# Mutating a nanobody against a Pedobacter plasmid stabilization protein

The target is a plasmid stabilization system protein from Pedobacter.

Target sequence: MEYDAVFSSHVKDELQESYDWYEGKQLGLGERFLTIIERAVSTICRHPAAFSIKLNKFREYPVPKFLYVIIYEIVPDKGGVYILHVFNTYLNPKKK

Starting nanobody, numbered sequentially along the chain: EVQLVESGGGLVQAGGSLRLSCVASGIRNSKFRMAWYRQPPGNERDWVATIILTVTRYADSVKGRFTVSRDNAKNTLYLQMNSLEPEDTATYYCWDLDRDIWGQGTLVTVSS

Modelled complex:
């Protein structure tokens, strides 16, 4: 069974800011960005344990083609995945 | 079997508010790309708003008055409509962009 995703308030802000930034660069680029993130979240929901724990119980998903990483946590009792952050790796290099 | 069911439509006076709901059945929280459309009497369906993940976009005619939100735990998409005008009179539909599935619609009538 596929897990359900829940998004933190941080992700809501981060996605809106990134969408606006990409769409300001080129019409339609924000939508392409969101499509890639949606597919990454869907992959995480199908295979939540596929990536190792990096810090405490948090896992990192490197987003293909964009310099972003998705930080998430598995909540197995609820069959859920908690999406904590969607970081641009240029802006947050500390997490190498 | 996947179905979308809209509700919350009705008759409202100009300047009033309504909150529409779109409940998805047969789908869990994996549906992140949804939209609201409306069809005024005798016209084609017009785009109202889209939500992809947590990001929302609005038609110029409704910006600042309408708000889309989502409750993934309830498999429900909401459209909060404020400062309604007679031109907002239409049947409102939700749409699952990934599955190309439409609801049956809920009628909103805004009177002077």

Nothing here is measured in a lab: every structure and every outcome is a computed prediction.

## I52V+D98R

What happens when the binder's Ile52 in CDR2 shrinks to valine and Asp98 in CDR3 becomes arginine? Predicted affinity rises, and this mutant becomes the current lead.

Asp98 sits near the target's Glu38, another negative charge, whereas Arg98 forms a salt bridge with it. Val52 keeps the packing against target Leu34. The binder's Arg33 also gains salt bridges to Glu31 and Glu38 and a hydrogen bond to Thr35, while its Phe32 loses touch with Ala5. Better charge matching is a likely reason, though neither mutation is tested alone.

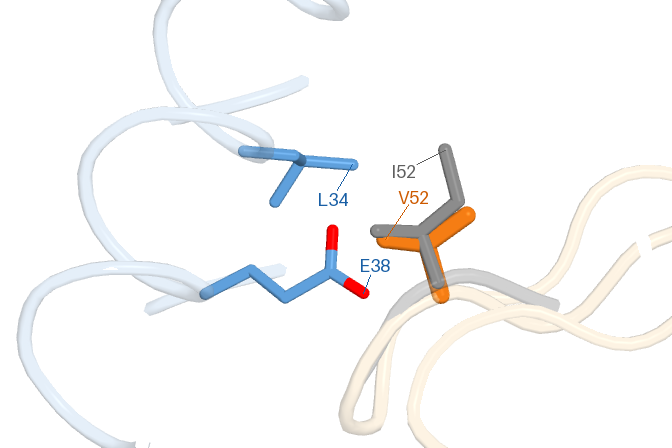
I52V beside target Leu34 and Glu38, with the old side chain gray, the new one orange and target residues blue. Here and below, any dashes link polar atoms that lie close in one sampled model; some don't hold up in repeat predictions, and the text doesn't count them.

## R28S+R57D

How does the binder fare with serine for Arg28 in CDR1 and aspartate for Arg57 in CDR2? It ranks far worse, and the current lead stays.

Arg28 only grazes target Asp4, but Arg57 lies against target Tyr19 and pairs with Glu31. The mutant cannot be placed reliably, so its contacts are unknown. An aspartate facing Glu31 would plausibly turn attraction into repulsion.

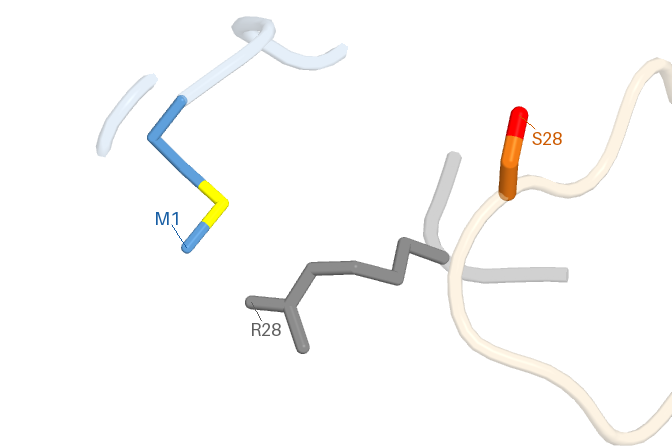
R28S near target Met1, with the mutant laid onto the earlier design's pose.

## R28T+S30P+F32L

What if CDR1 takes threonine at 28, proline at 30 and leucine at 32? The result is a better predicted binder, and all three mutations carry forward.

Ser30 only brushes target Asp4 and Ala5, whereas Pro30 rests against Glu2 and Cys45 and may stiffen the loop. Leu32 keeps phenylalanine's contacts with target Phe7, Glu38 and Val41 and adds Ser42. Thr28 has no consistent partner. Elsewhere in the binder, Leu53 reaches Val41 and Arg33 loses its bridge to Glu31. Closer packing may explain the combined gain.

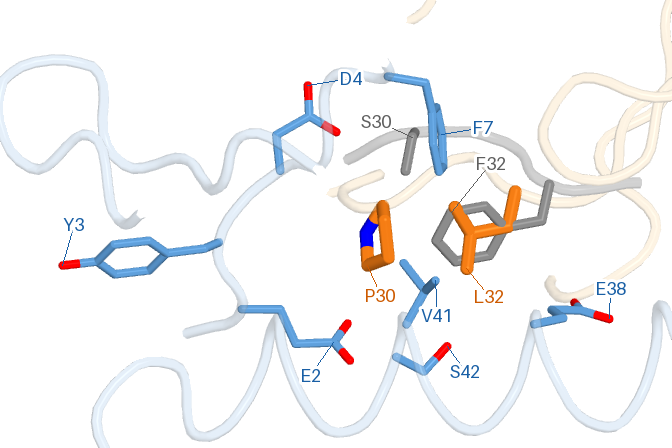
F32L and S30P with target Glu2, Asp4, Phe7, Glu38, Val41 and Ser42.

## N29G

What comes of replacing Asn29 in CDR1 with glycine? Predicted affinity rises sharply, making this the current lead.

Asn29 makes only glancing contact with target Glu2, Tyr3 and Asp4. Gly29 forms a backbone hydrogen bond to Asp4, and the binder's Arg33 regains its bridge to Glu31. Glycine has no side chain and allows unusual backbone angles, which probably lets the loop settle against the target's strand.

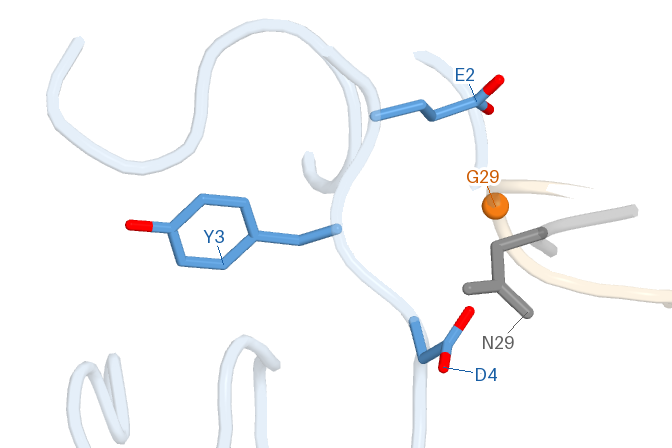
N29G beside target Glu2, Tyr3 and Asp4.

## T28D+T54I+R57E

Where does a mutant rank with aspartate at 28 in CDR1, plus isoleucine at 54 and glutamate at 57 in CDR2? Far lower, so it is set aside.

Asp28 gains packing against target Met1 and Glu2 and a hydrogen bond to the Glu2 backbone. Ile54 keeps target Lys12 but trades Phe7 for Leu15, and the neighboring Leu53 loses Val41. Glu57 hydrogen-bonds to target Tyr19 but gives up the salt bridge to Glu31. That charge reversal may outweigh the new contacts, although the shifted CDR2 packing could also matter.

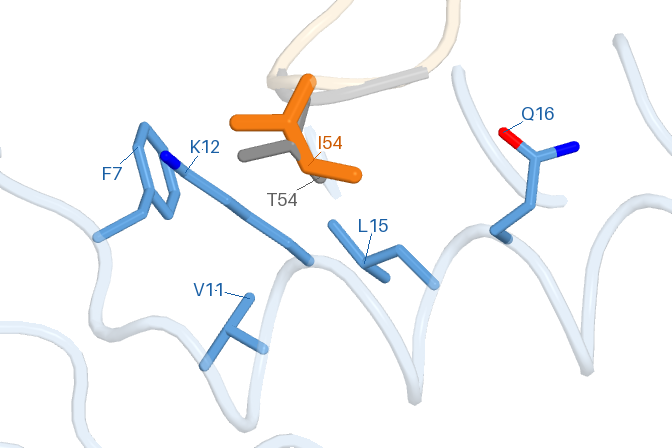
T54I among target Phe7, Val11, Lys12, Leu15 and Gln16.

## T28N

Does asparagine in place of Thr28 in CDR1 change the ranking? It stays about level, and threonine is kept.

Both small polar residues merely skim target Glu2, as suits a position at the rim. The binder's Arg33 loses its bridge to Glu31 at no evident cost.

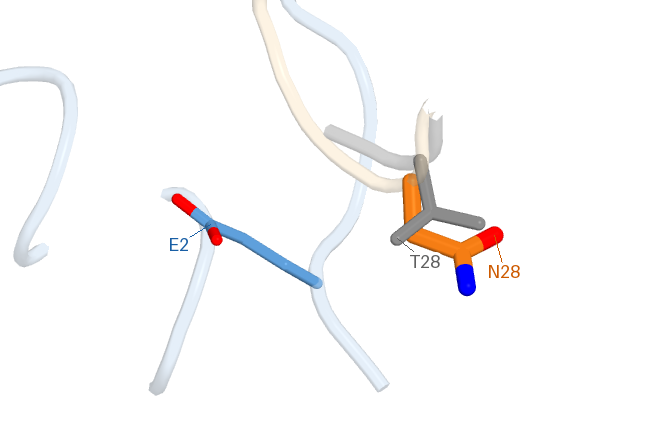
T28N next to target Glu2.

## T28Y+R33Y

What do tyrosines at CDR1 positions 28 and 33 do? The calculation strongly disfavors them, and neither is retained.

Thr28 contributes little contact, but Arg33 bridges to target Glu31 and Glu38 and hydrogen-bonds to Thr35. No dependable arrangement emerges for the mutant. Losing a positive charge over this acidic helix is the likelier cause, though bulk at 28 is not excluded.

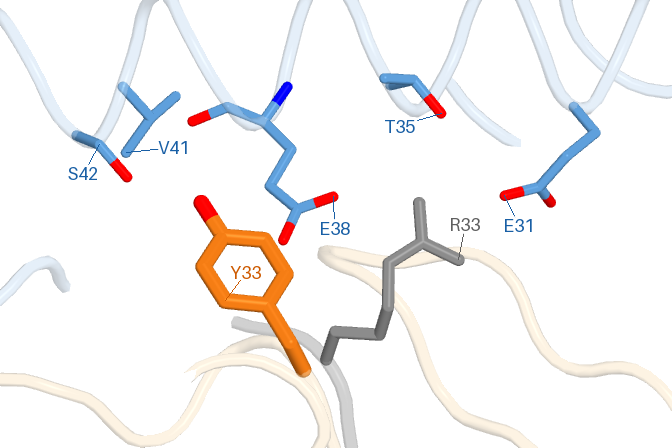
R33Y superimposed on the earlier pose, with target Glu31, Thr35, Glu38, Val41 and Ser42.

## L32N+R98S

How about asparagine for Leu32 in CDR1 with serine for Arg98 in CDR3? Predicted affinity falls steeply, leaving the current lead in place.

Asn32 still touches target Glu38 but loses the nonpolar Phe7 and Val41. In the current lead, Arg98 pairs with target Glu2 and sits near the like-charged Arg46, whereas Ser98 only grazes Glu38. The bridge from binder Arg33 to Glu31 also goes. Lost hydrophobic packing and lost charge pairing may both contribute.

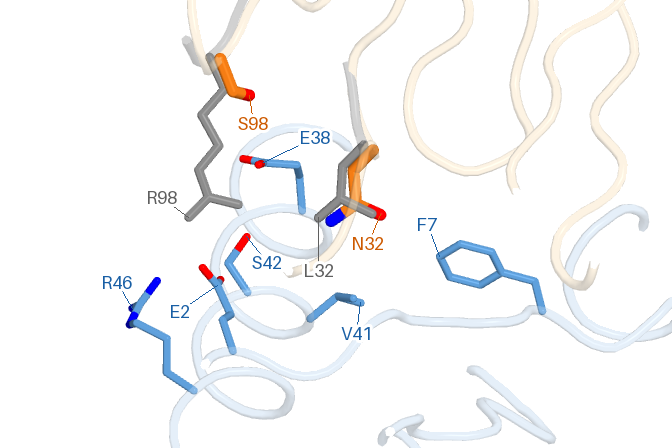
L32N and R98S with target Glu2, Phe7, Glu38, Val41, Ser42 and Arg46.

## L32K+V55T

What follows from lysine at 32 in CDR1 and threonine at 55 in CDR2? This is a much poorer predicted binder and is dropped.

Leu32 lies against target Phe7, Glu38 and Val41, and Val55 against Leu15, Tyr19 and Leu34. The mutant's placement is uncertain, but both mutations would bring polar groups into largely greasy sites, where shedding water is presumably costly.

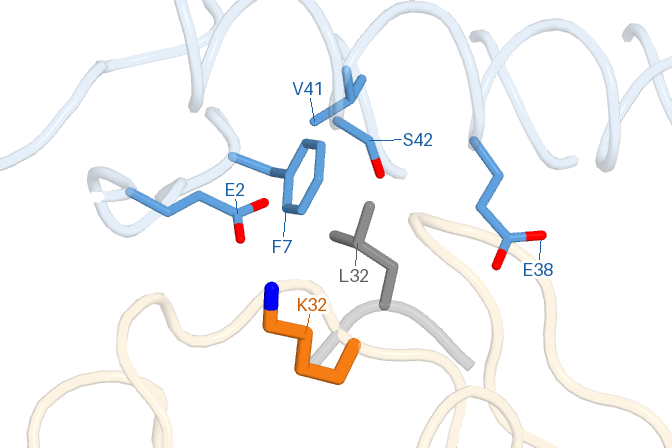
L32K overlaid on the earlier pose, near target Glu2, Phe7, Glu38, Val41 and Ser42.

## R33G+L53Q+R98K

What if each CDR changes, with glycine at 33, glutamine at 53 and lysine at 98? The mutant ranks far worse and goes no further.

The prediction yields no trustworthy complex, so only the old contacts offer clues. Glycine cannot make Arg33's salt bridges, and glutamine adds polarity where Leu53 nestles among target Phe7, Leu15, Ile37, Glu38 and Val41. Lys98 preserves the charge and seems the mildest mutation, but the effects cannot be separated.

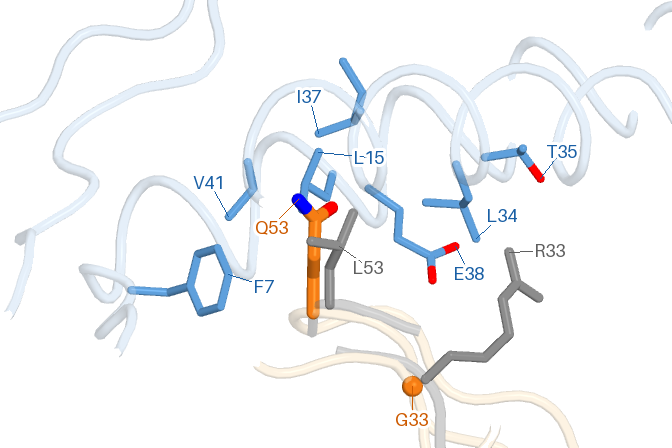
L53Q and R33G placed on the earlier pose, with target Phe7, Leu15, Thr35, Ile37, Glu38 and Val41.

## R57K

How does lysine compare with Arg57 in CDR2? Predicted affinity is essentially unchanged, and arginine stays.

Lys57 loses the packing against target Tyr19 but keeps the salt bridge to Glu31. Both mutants with an acid here rank far lower, albeit with other mutations present, so positive charge appears to matter more than exact shape.

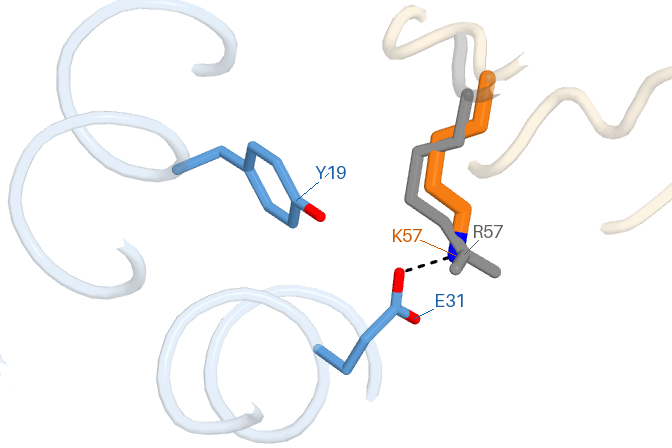
R57K beside target Tyr19 and Glu31.

## L53F+T54R

What is the effect of phenylalanine at 53 and arginine at 54, side by side in CDR2? The pair is heavily disfavored by the calculation and is not kept.

Leu53 fills a mostly hydrophobic patch, and Thr54 rests against target Phe7 and Lys12. Larger side chains may crowd this area, though the mutant has no reliable structure to show it.

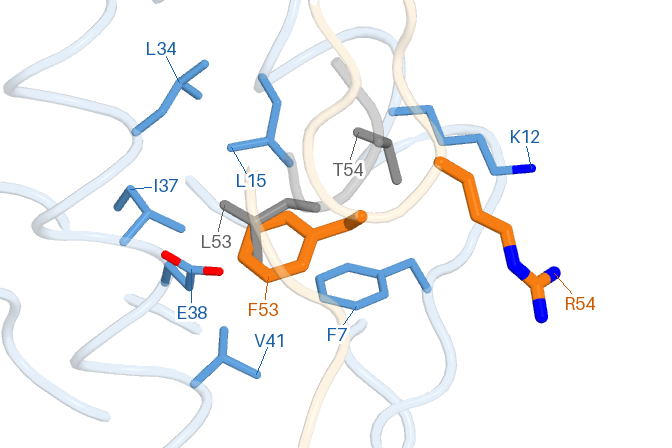
L53F and T54R laid onto the earlier pose, among target Phe7, Lys12, Leu15, Ile37 and Val41.

## T56Q

And glutamine for Thr56, also in CDR2? The mutant ranks about the same, so the current lead holds.

Thr56 has no lasting contact with the target, and Gln56 just reaches its Gln16. The position seems to add little to the interface with either residue.

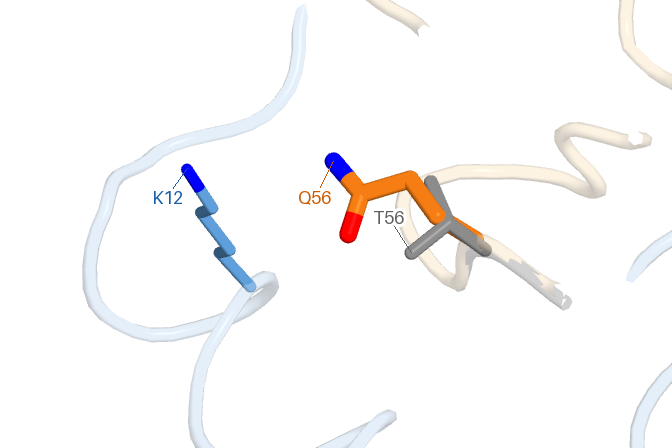
T56Q with target Lys12.

## T54R

What does arginine at CDR2 position 54 do alone? Predicted affinity falls a long way, and Thr54 remains.

Both residues lie against target Phe7 and Lys12, so the contacts do not explain the drop. Extra bulk or a positive charge near Lys12 may be responsible. Since T54R is this costly alone, the earlier double mutant cannot tell us how L53F would fare.

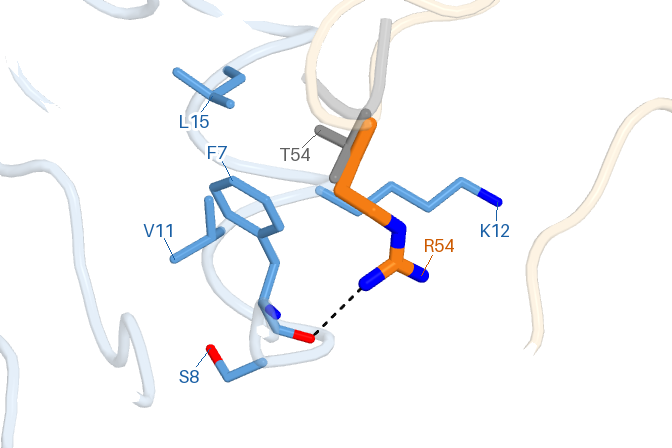
T54R among target Phe7, Ser8, Val11, Lys12 and Leu15.

## L32F

What if CDR1 position 32 returns to its original phenylalanine? The mutant ranks lower, and leucine is retained.

Phe32 keeps target Phe7, Glu38 and Val41 and adds Ala5, but the binder's Leu53 loses Val41. The ring may keep Leu53 from seating fully. This reversal isolates one of the three earlier CDR1 mutations and shows that leucine is favored in the current lead.

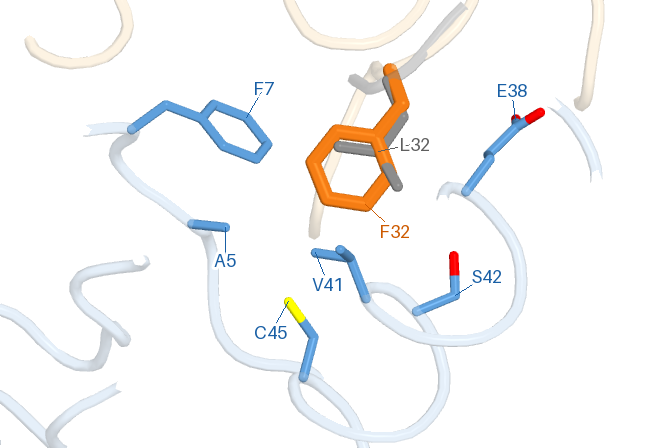
L32F with target Ala5, Phe7, Glu38, Val41, Ser42 and Cys45.

## L53H+R98E

How do histidine at 53 in CDR2 and glutamate at 98 in CDR3 fare together? They make a far poorer predicted binder and are discarded.

The mutant cannot be positioned with confidence. Histidine would put a polar ring into Leu53's hydrophobic site. Glu98 might suit target Arg46, but it would forfeit the bridge to Glu2 and add an acid near Glu38. Either mutation could account for the fall.

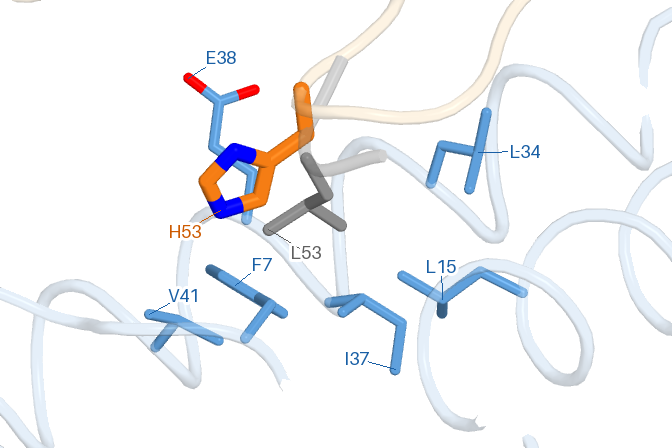
L53H overlaid on the earlier pose, with target Phe7, Leu15, Leu34, Ile37, Glu38 and Val41.

## The final design and what the target wants

The best design carries R28T+N29G+S30P+F32L+I52V+D98R. It ranks far higher than the start, and its interface is predicted with confidence.

Final sequence: EVQLVESGGGLVQAGGSLRLSCVASGITGPKLRMAWYRQPPGNERDWVATIVLTVTRYADSVKGRFTVSRDNAKNTLYLQMNSLEPEDTATYYCWDLRRDIWGQGTLVTVSS

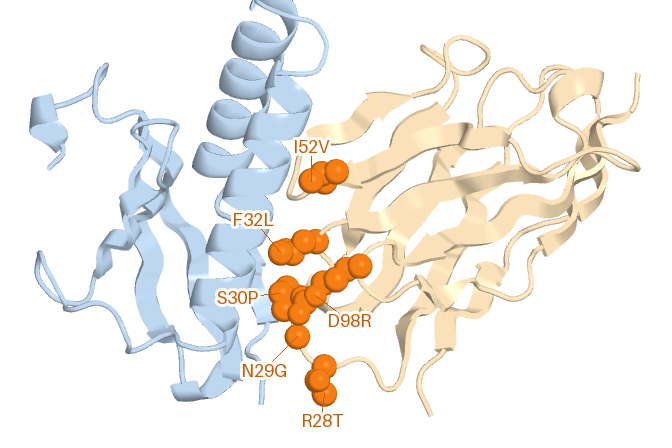
The whole final complex, with the target pale blue, the binder pale orange and side chains that differ from the start as orange spheres.

The predictions favor a center of modestly sized aliphatic side chains. The binder's Leu32, Val52, Leu53 and Val55 together cover target Phe7, Leu15, Tyr19, Leu34, Ile37 and Val41, with the small Thr54 beside Phe7 and Lys12.

Around that center, they favor positive charges facing the target's acids: Arg33 for Glu31 and Glu38, arginine or lysine at 57 for Glu31, and Arg98 for Glu2. In CDR1, Gly29 bonds through its backbone to target Asp4 and gives the clearest single gain, while Pro30 rests against Glu2 and Cys45. Binder positions 28 and 56 tolerate the mild polar swaps tried alone.

The calculation disfavors arginine at 54 and, less severely, phenylalanine at 32. Combined mutants suggest, with less certainty, also avoiding acids at 57 and 98, polar residues at 32, 53 and 55, and the loss of Arg33.